Mutating a nanobody against a fatty-acid binding protein

Our target is the cytosolic fatty-acid binding proteins domain-containing protein from Elasmobranchii.

Here is its sequence: MAFNGKYELESQENFEPLMKALGLSDNIIEKYKDLSNVIELTQNGNSFQATYNYGSKAITNDFTIGQESEFLSFTGHRVKALAKLEGENKLVITMDGLTATMDLSGDKIIETMSNGEITAKKIWKRI

And here is the starting nanobody, numbered sequentially along its chain: QVQLVEYGGGSVQAGGYLRLSCVASGSRFSPYGMGWYRQAPGKERELVASIVWLDLTDYADSVKGRFTISRDNAKNTVYLQMNSLKPEDTAVYYCAALVLFGKVKRYWGQGTQVTVSS

In silico complex, binder last:
């Protein structure tokens, strides 16, 4: 569906300040920055599968719009999350203390992640 | 509230080994990062090792190659394998956990004494 595809990281900003605010060490932040960044999205109606690939490892989350689910976070622990779809092209995912958005625009996804004070942004390009 | 309980401290001779463990309990929220800190008398608490998902780890330079941090897949448990212990490793070792609960919170255990004799 509209989100379906593989995407490669094109650019990012404010990710390091956000990770520091989450209490991660500089060495761990550097290691995240060195990982290969490809996401794969599959949409079937209101059901989504999102796979973030970090080198040889991956995080896969299945979720349905309007239903609370457990996500495996980028730090490797389970958090409860609720996904909403705004129109057809924008996912808003709310977790305790973080809000993520994915806004589909042409062949790109604009992803944001915010703790309310710092907003990190990633631009993903369809490949 | 997250509670952290450390196990495995004690006294050993230089060159020996110990394995510390730390169990996080008491909350629905699991920590997104866990680690070990230590504090020797008269010194500030310092990071020894930390771990997040993807087996990404950080170590103090003074323990690299000797200490290994790991996580239990099924539980909120973190371990510190300490090999080739030296007298300068003597300290109270504290487990720490990072939890996101509205805001970032760092929880500390009560600590466990490690004593390495020459």
């Amino acid at each position: 569906m509209a989100f379906n595809g593989k995407y490669e990281l094109e650019s990012q900003e404010n990710f390091e300040p956000l990770m520091k605010a989450l209490g991660l060490s500089d060495n761990i932040i550097e290691k995240y920055k060195d990982l290969s960044n490809v996401i794969e999205l599959t949409q079937n109606g209101n059901s989504f599968q999102a796979t973030y690939n970090y080198g040889s490892k991956a995080i896969t989350n299945d979720f349905t719009i309007g239903q609370e689910s457990e996500f495996l976070s980028f730090t490797g622990h389970r958090v409860k999350a609720l996904a909403k779809l705004e129109g057809e092209n924008k996912l808003v995912i709310t977790m305790d203390g973080l809000t993520a958005t994915m806004d589909l625009s042409g062949d790109k996804i604009i992803e944001t992640m915010s703790n309310g004070e710092i907003t990190a942004k990633k631009i993903w390009k369809r490949i | 509230q997250v509670q952290l309980v450390e196990y495995g401290g004690g006294s050993v001779q230089a060159g020996g080994y110990l394995r510390l463990s730390c169990v996080a309990s008491g909350s629905r929220f699991s920590p997104y990062g866990m680690g070990w800190y230590r504090q020797a008398p008269g010194k500030e608490r310092e990071l020894v090792a930390s771990i997040v998902w993807l087996d990404l780890t950080d170590y103090a330079d003074s323990v690299k190659g000797r200490f290994t941090i790991s996580r239990d897949n099924a539980k909120n448990t973190v371990y510190l394998q300490m090999n080739s212990l030296k007298p300068e490793d003597t300290a109270v070792y504290y487990c720490a956990a990072l939890v996101l609960f509205g805001k970032v919170k760092r929880y500390w255990g009560q600590g466990t004494q490690v004593t390495v004799s020459s």

Every structure and outcome we discuss comes from computation rather than measurement.

We begin with Y32H, L54F and D55E. Binder Y32 hydrogen-bonds to the backbone of target L22 and rests against L22, L24, T75 and H77. Binder L54 touches target Y32, Y54 and K57, and D55 forms a salt bridge with that lysine. With these mutations introduced, predicted affinity falls. The histidine keeps only T75 and H77, the phenylalanine loses target Y32, and the salt bridge disappears despite the conserved charge. Any of these losses could be responsible.

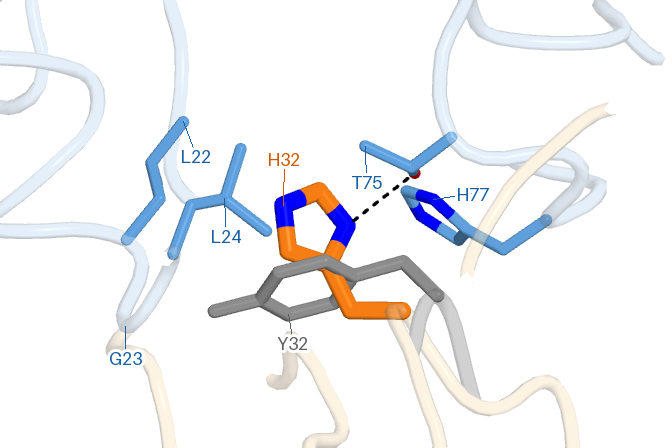
Y32H is shown with the old side chain gray, the new one orange, and target L22, L24, T75 and H77 blue. These views use one predicted model apiece and draw its polar contacts as dashes; some don't hold up in repeat predictions, and the text doesn't count them.

Next come L56E and D58Y in CDR2. L56 lies against K31 and Y32 on a target helix, while D58 hydrogen-bonds to target S25 and N27. With both in place, predicted binding falls sharply. No reliable pose emerges, but charging a hydrophobic contact and replacing a small hydrogen-bond acceptor with a ring are both plausible costs.

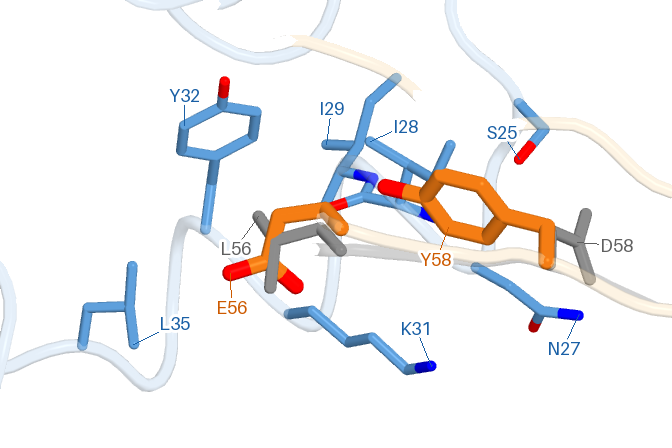
L56E and D58Y are laid onto the earlier pose, beside target S25, N27, K31 and Y32.

L56Q and D58S replace the same helix contacts with neutral polar residues. With this pair, the binder is expected to bind far less avidly. Again it cannot be placed with confidence, which suggests that added charge and bulk are not the whole story: the leucine, the aspartate or both supply something specific.

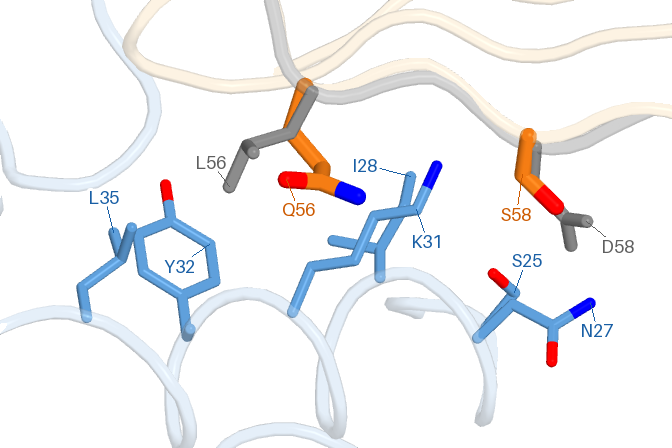
L56Q and D58S are laid onto the earlier pose, near target S25, N27, K31 and Y32.

Now take Y32F, L98F and G102A. Binder Y32 donates its hydrogen bond to target L22; in CDR3, L98 touches target G23, and the G102 backbone bonds to target D96. With these introduced, computed affinity drops. The pose shifts, both hydrogen bonds vanish, and the new CDR3 residues merely graze the target. The missing hydroxyl may matter, as may the extra bulk in the loop.

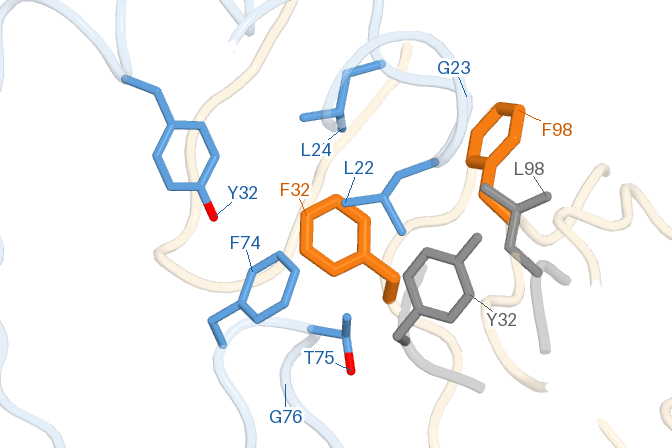
Y32F and L98F appear with target L22, G23, L24 and T75.

The next variant pairs P31L with L54F. The proline has no steady contact, while L54 sits among target Y32, Y54 and K57. With these in place, modelled binding weakens. L31 gains backbone hydrogen bonds to target T75 and H77, but binder S30 loses its bond to H77. As with the earlier L54F, target K57 loses both its hydrogen bond and its salt bridge, so the ring may disturb this turn.

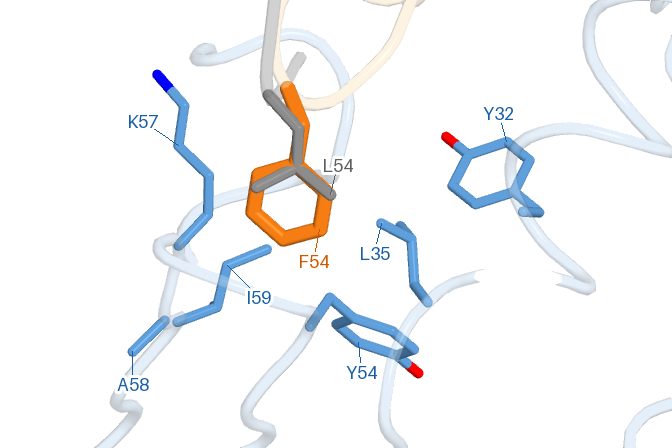
L54F is shown among target Y32, Y54, K57 and I59.

Still on the starting sequence, consider G33L and L56I. G33 has no steady partner, and L56 touches target K31 and Y32. With these, the binder is predicted to bind more avidly. L33 reaches target L24, and I56 adds target I28 to the existing helix contacts. Both plausibly bury more hydrophobic surface, though we cannot divide the credit. This becomes the working design.

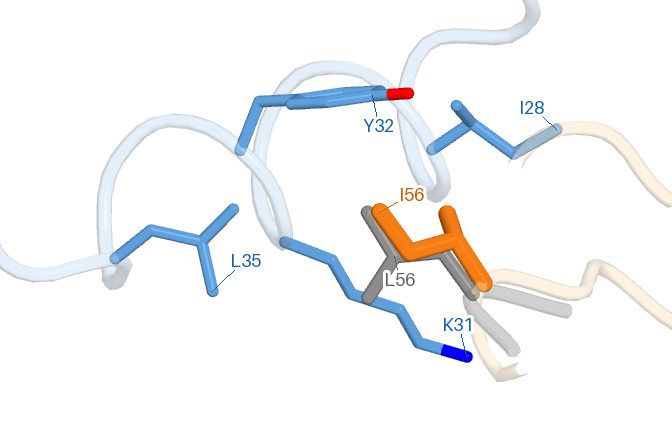
L56I appears beside target I28, K31, Y32 and L35.

In CDR1, we turn to R28H, P31L and Y32D. R28 has no steady contact, P31 brushes target H77, and binder Y32 spans target L22, L24, T75 and H77. With these introduced, predicted affinity plunges. There is no dependable pose to inspect, but putting a short, charged residue into an aromatic ring's place is a likely cause.

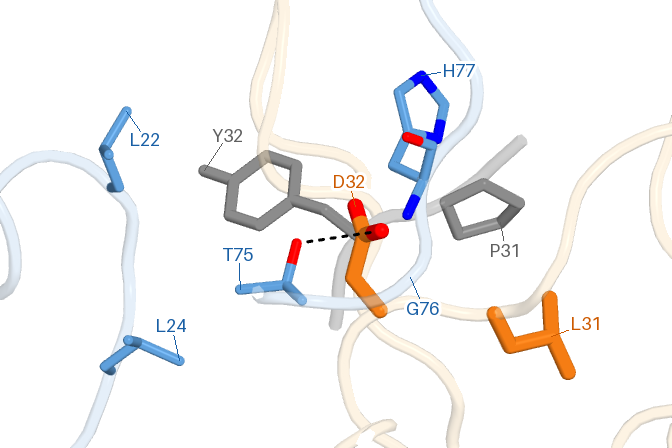
Y32D and P31L are shown with target L22, L24, T75 and H77.

What about L33A, D55P and L100F? L33 touches target L24, D55 pairs with target K57, and L100 meets target L22, G97 and L98. With these in place, predicted binding stays about level. The alanine scarcely reaches L24, the proline simply leans on K57, and the phenylalanine adds target D96. Gains and losses may cancel, and we keep the working design.

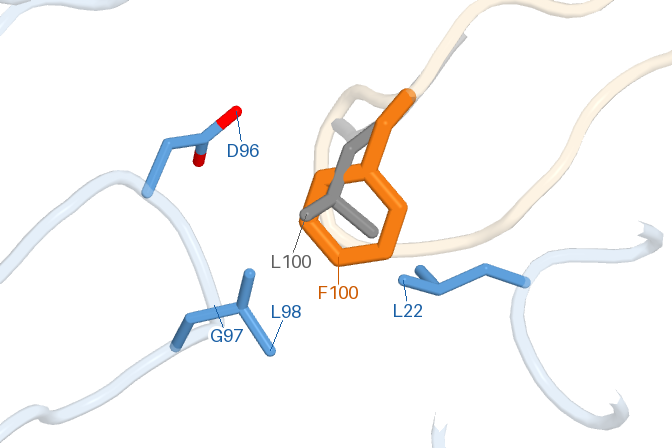
L100F appears with target L22, D96, G97 and L98.

Next are S50V and L98V. S50 skims target I28, and binder L98 rests on target G23. With two valines, the binder is expected to bind less avidly. V50 gains nothing, binder V52 loses I28, and V98 gives up G23 for a faint touch on L22. Valine may be too short at 98, or may unsettle its neighbours at 50.

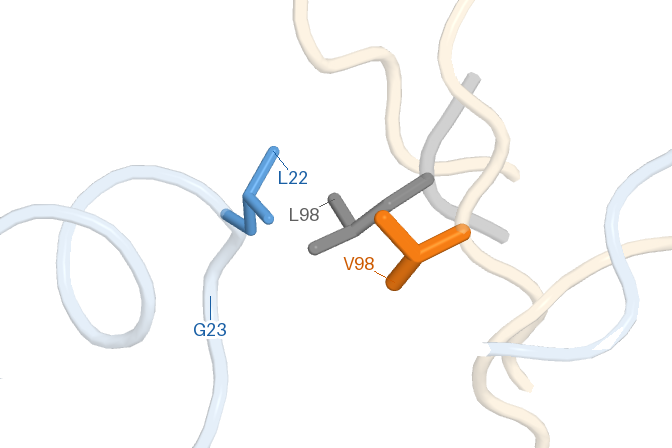
L98V is shown beside target L22 and G23.

Now come W53T, I56E and G102E. W53 touches target I59, L72 and G76, I56 lies on the target helix, and G102 bonds to target D96. With these introduced, modelled affinity declines. T53 loses I59 and L72, E56 loses target I28, and E102 loses its hydrogen bond. Glutamate probably suits neither the hydrophobic patch nor the neighbourhood of an aspartate.

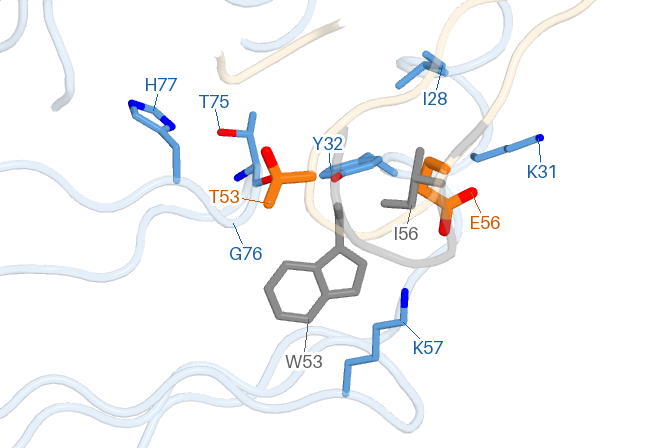
W53T and I56E appear with target I28, K31, Y32, T75 and G76.

Take R28E, W53A and R106Q. Neither arginine has a steady contact, while W53, besides its packing, makes a backbone hydrogen bond with target T75. With these in place, predicted binding rises. A53 keeps that bond and touches target G76 and H77, and binder L54 gains target I59 and its own backbone bond to T75. The small residue may let the backbones approach. R28E might also relieve repulsion from target K80, which is nearby in the starting model. All three mutations join the working design.

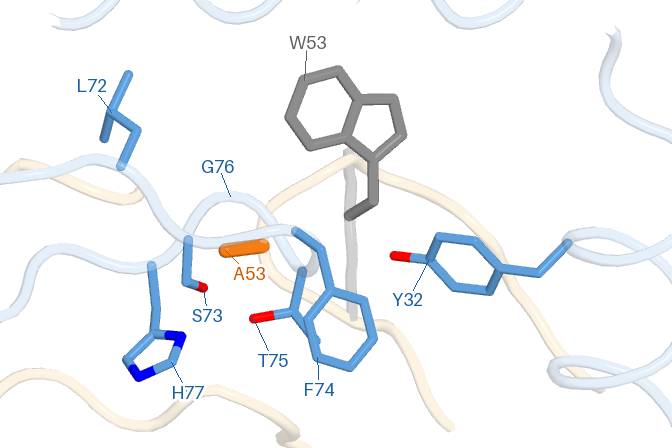
W53A is shown with target L72, T75, G76 and H77.

We move to T57W and D58Y. The T57 backbone bonds to target K31, and D58 to target S25 and N27. With these, the binder is predicted to hold the target less avidly. W57 preserves the backbone bond, but Y58 lies against target N27 and I28 without hydrogen-bonding. That points to the aspartate, although no variant changes it alone.

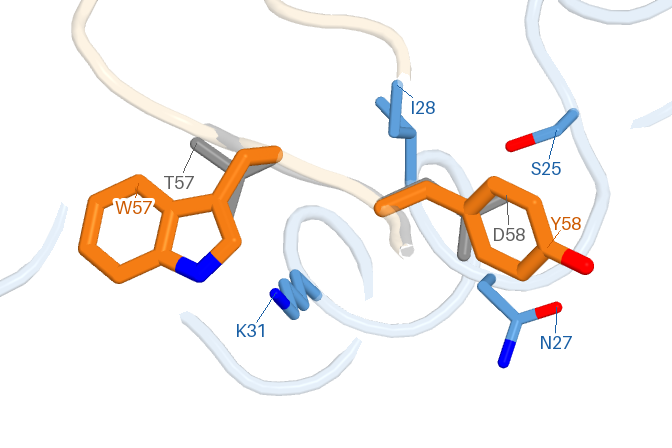
D58Y and T57W appear beside target S25, N27, I28 and K31.

F29S and V99I change two residues with no steady target contact. With them introduced, computed affinity increases. The new side chains only brush the target, but binder S30 and framework N76 now hydrogen-bond to target R78. The benefit therefore seems indirect, perhaps through CDR1 settling against that strand. We carry both forward.

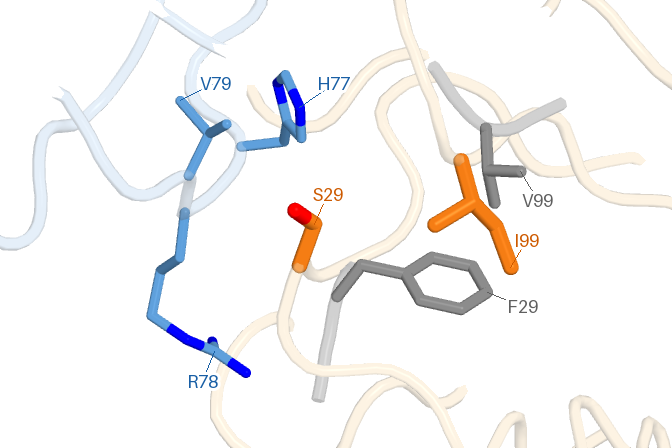
F29S and V99I are shown with target H77, R78 and V79.

Then we have S30L and Y32F. S30 bonds to target R78 through both backbone and side chain, and binder Y32 to the backbone of target L22. With these in place, modelled binding falls steeply. Those bonds all disappear, L30 hardly meets the target, and F32 keeps only target T75 and H77. One or both hydroxyls probably anchor the loop.

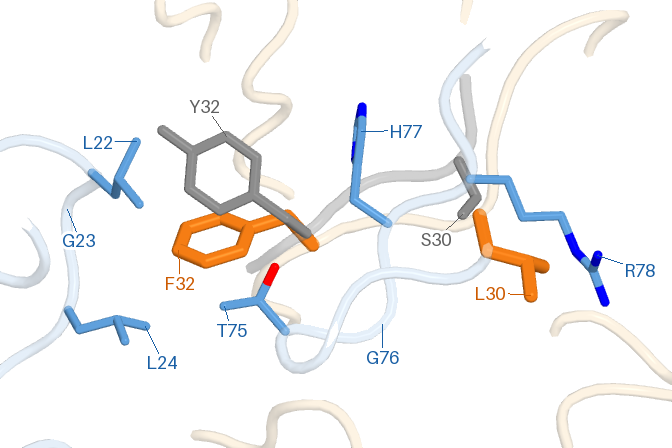
Y32F and S30L appear with target L22, L24, T75, H77 and R78.

Consider F101R and Q106R. F101 touches target L22, S73, F74, T75, H77, D96 and L98, while Q106 has no steady partner. With these, the binder is expected to bind much as before. Yet R101 only grazes D96, and binder D55 loses its salt bridge. The contacts do not explain this tolerance, and the working design stands.

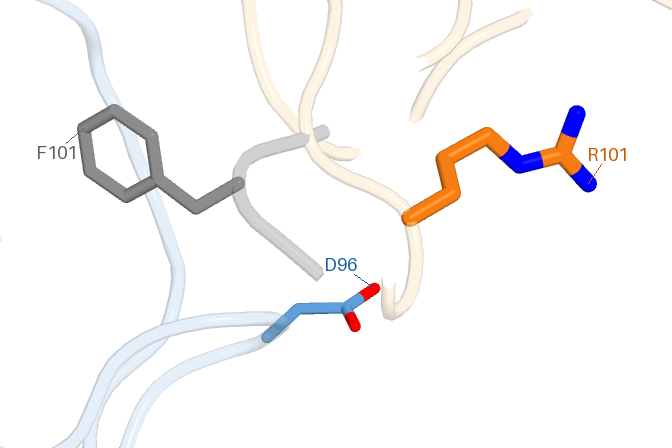
F101R is shown near target D96, with the old binder laid onto the new pose.

Our best design therefore carries R28E, F29S, G33L, W53A, L56I, V99I and R106Q, and is predicted to bind far better than the start, with a confidently modelled interface.

Its sequence is: QVQLVEYGGGSVQAGGYLRLSCVASGSESSPYLMGWYRQAPGKERELVASIVALDITDYADSVKGRFTISRDNAKNTVYLQMNSLKPEDTAVYYCAALILFGKVKQYWGQGTQVTVSS

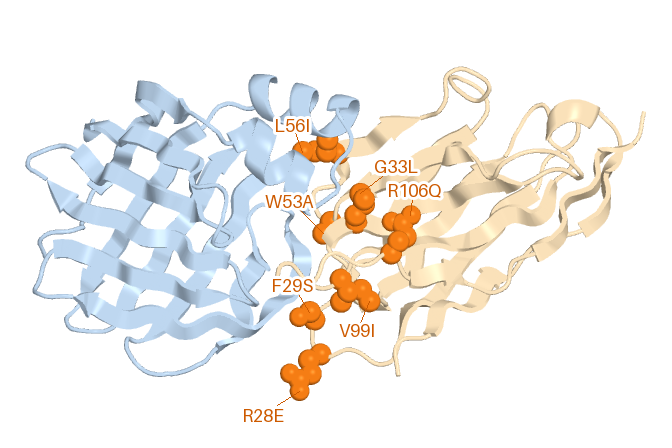
The final complex shows the target in pale blue, the binder in pale orange, and the mutated side chains as orange spheres.

So what does this target want? The predictions favor tyrosine at binder position 32 and serine at 30, bonding to the target backbone, and aspartate at 58, facing target S25 and N27. They favor aliphatic residues at 33, 54, 56 and 98, and a small residue at 53, where the binder backbone meets target T75. Glycine at 102 preserves the bond to target D96, whereas positions 55 and 101 appear more forgiving than their contacts suggest.

Remembering that these mutations all come in groups, the predictions argue against removing the CDR1 hydroxyls, replacing D58 or G102, or putting a polar residue at 56 or phenylalanine at 54.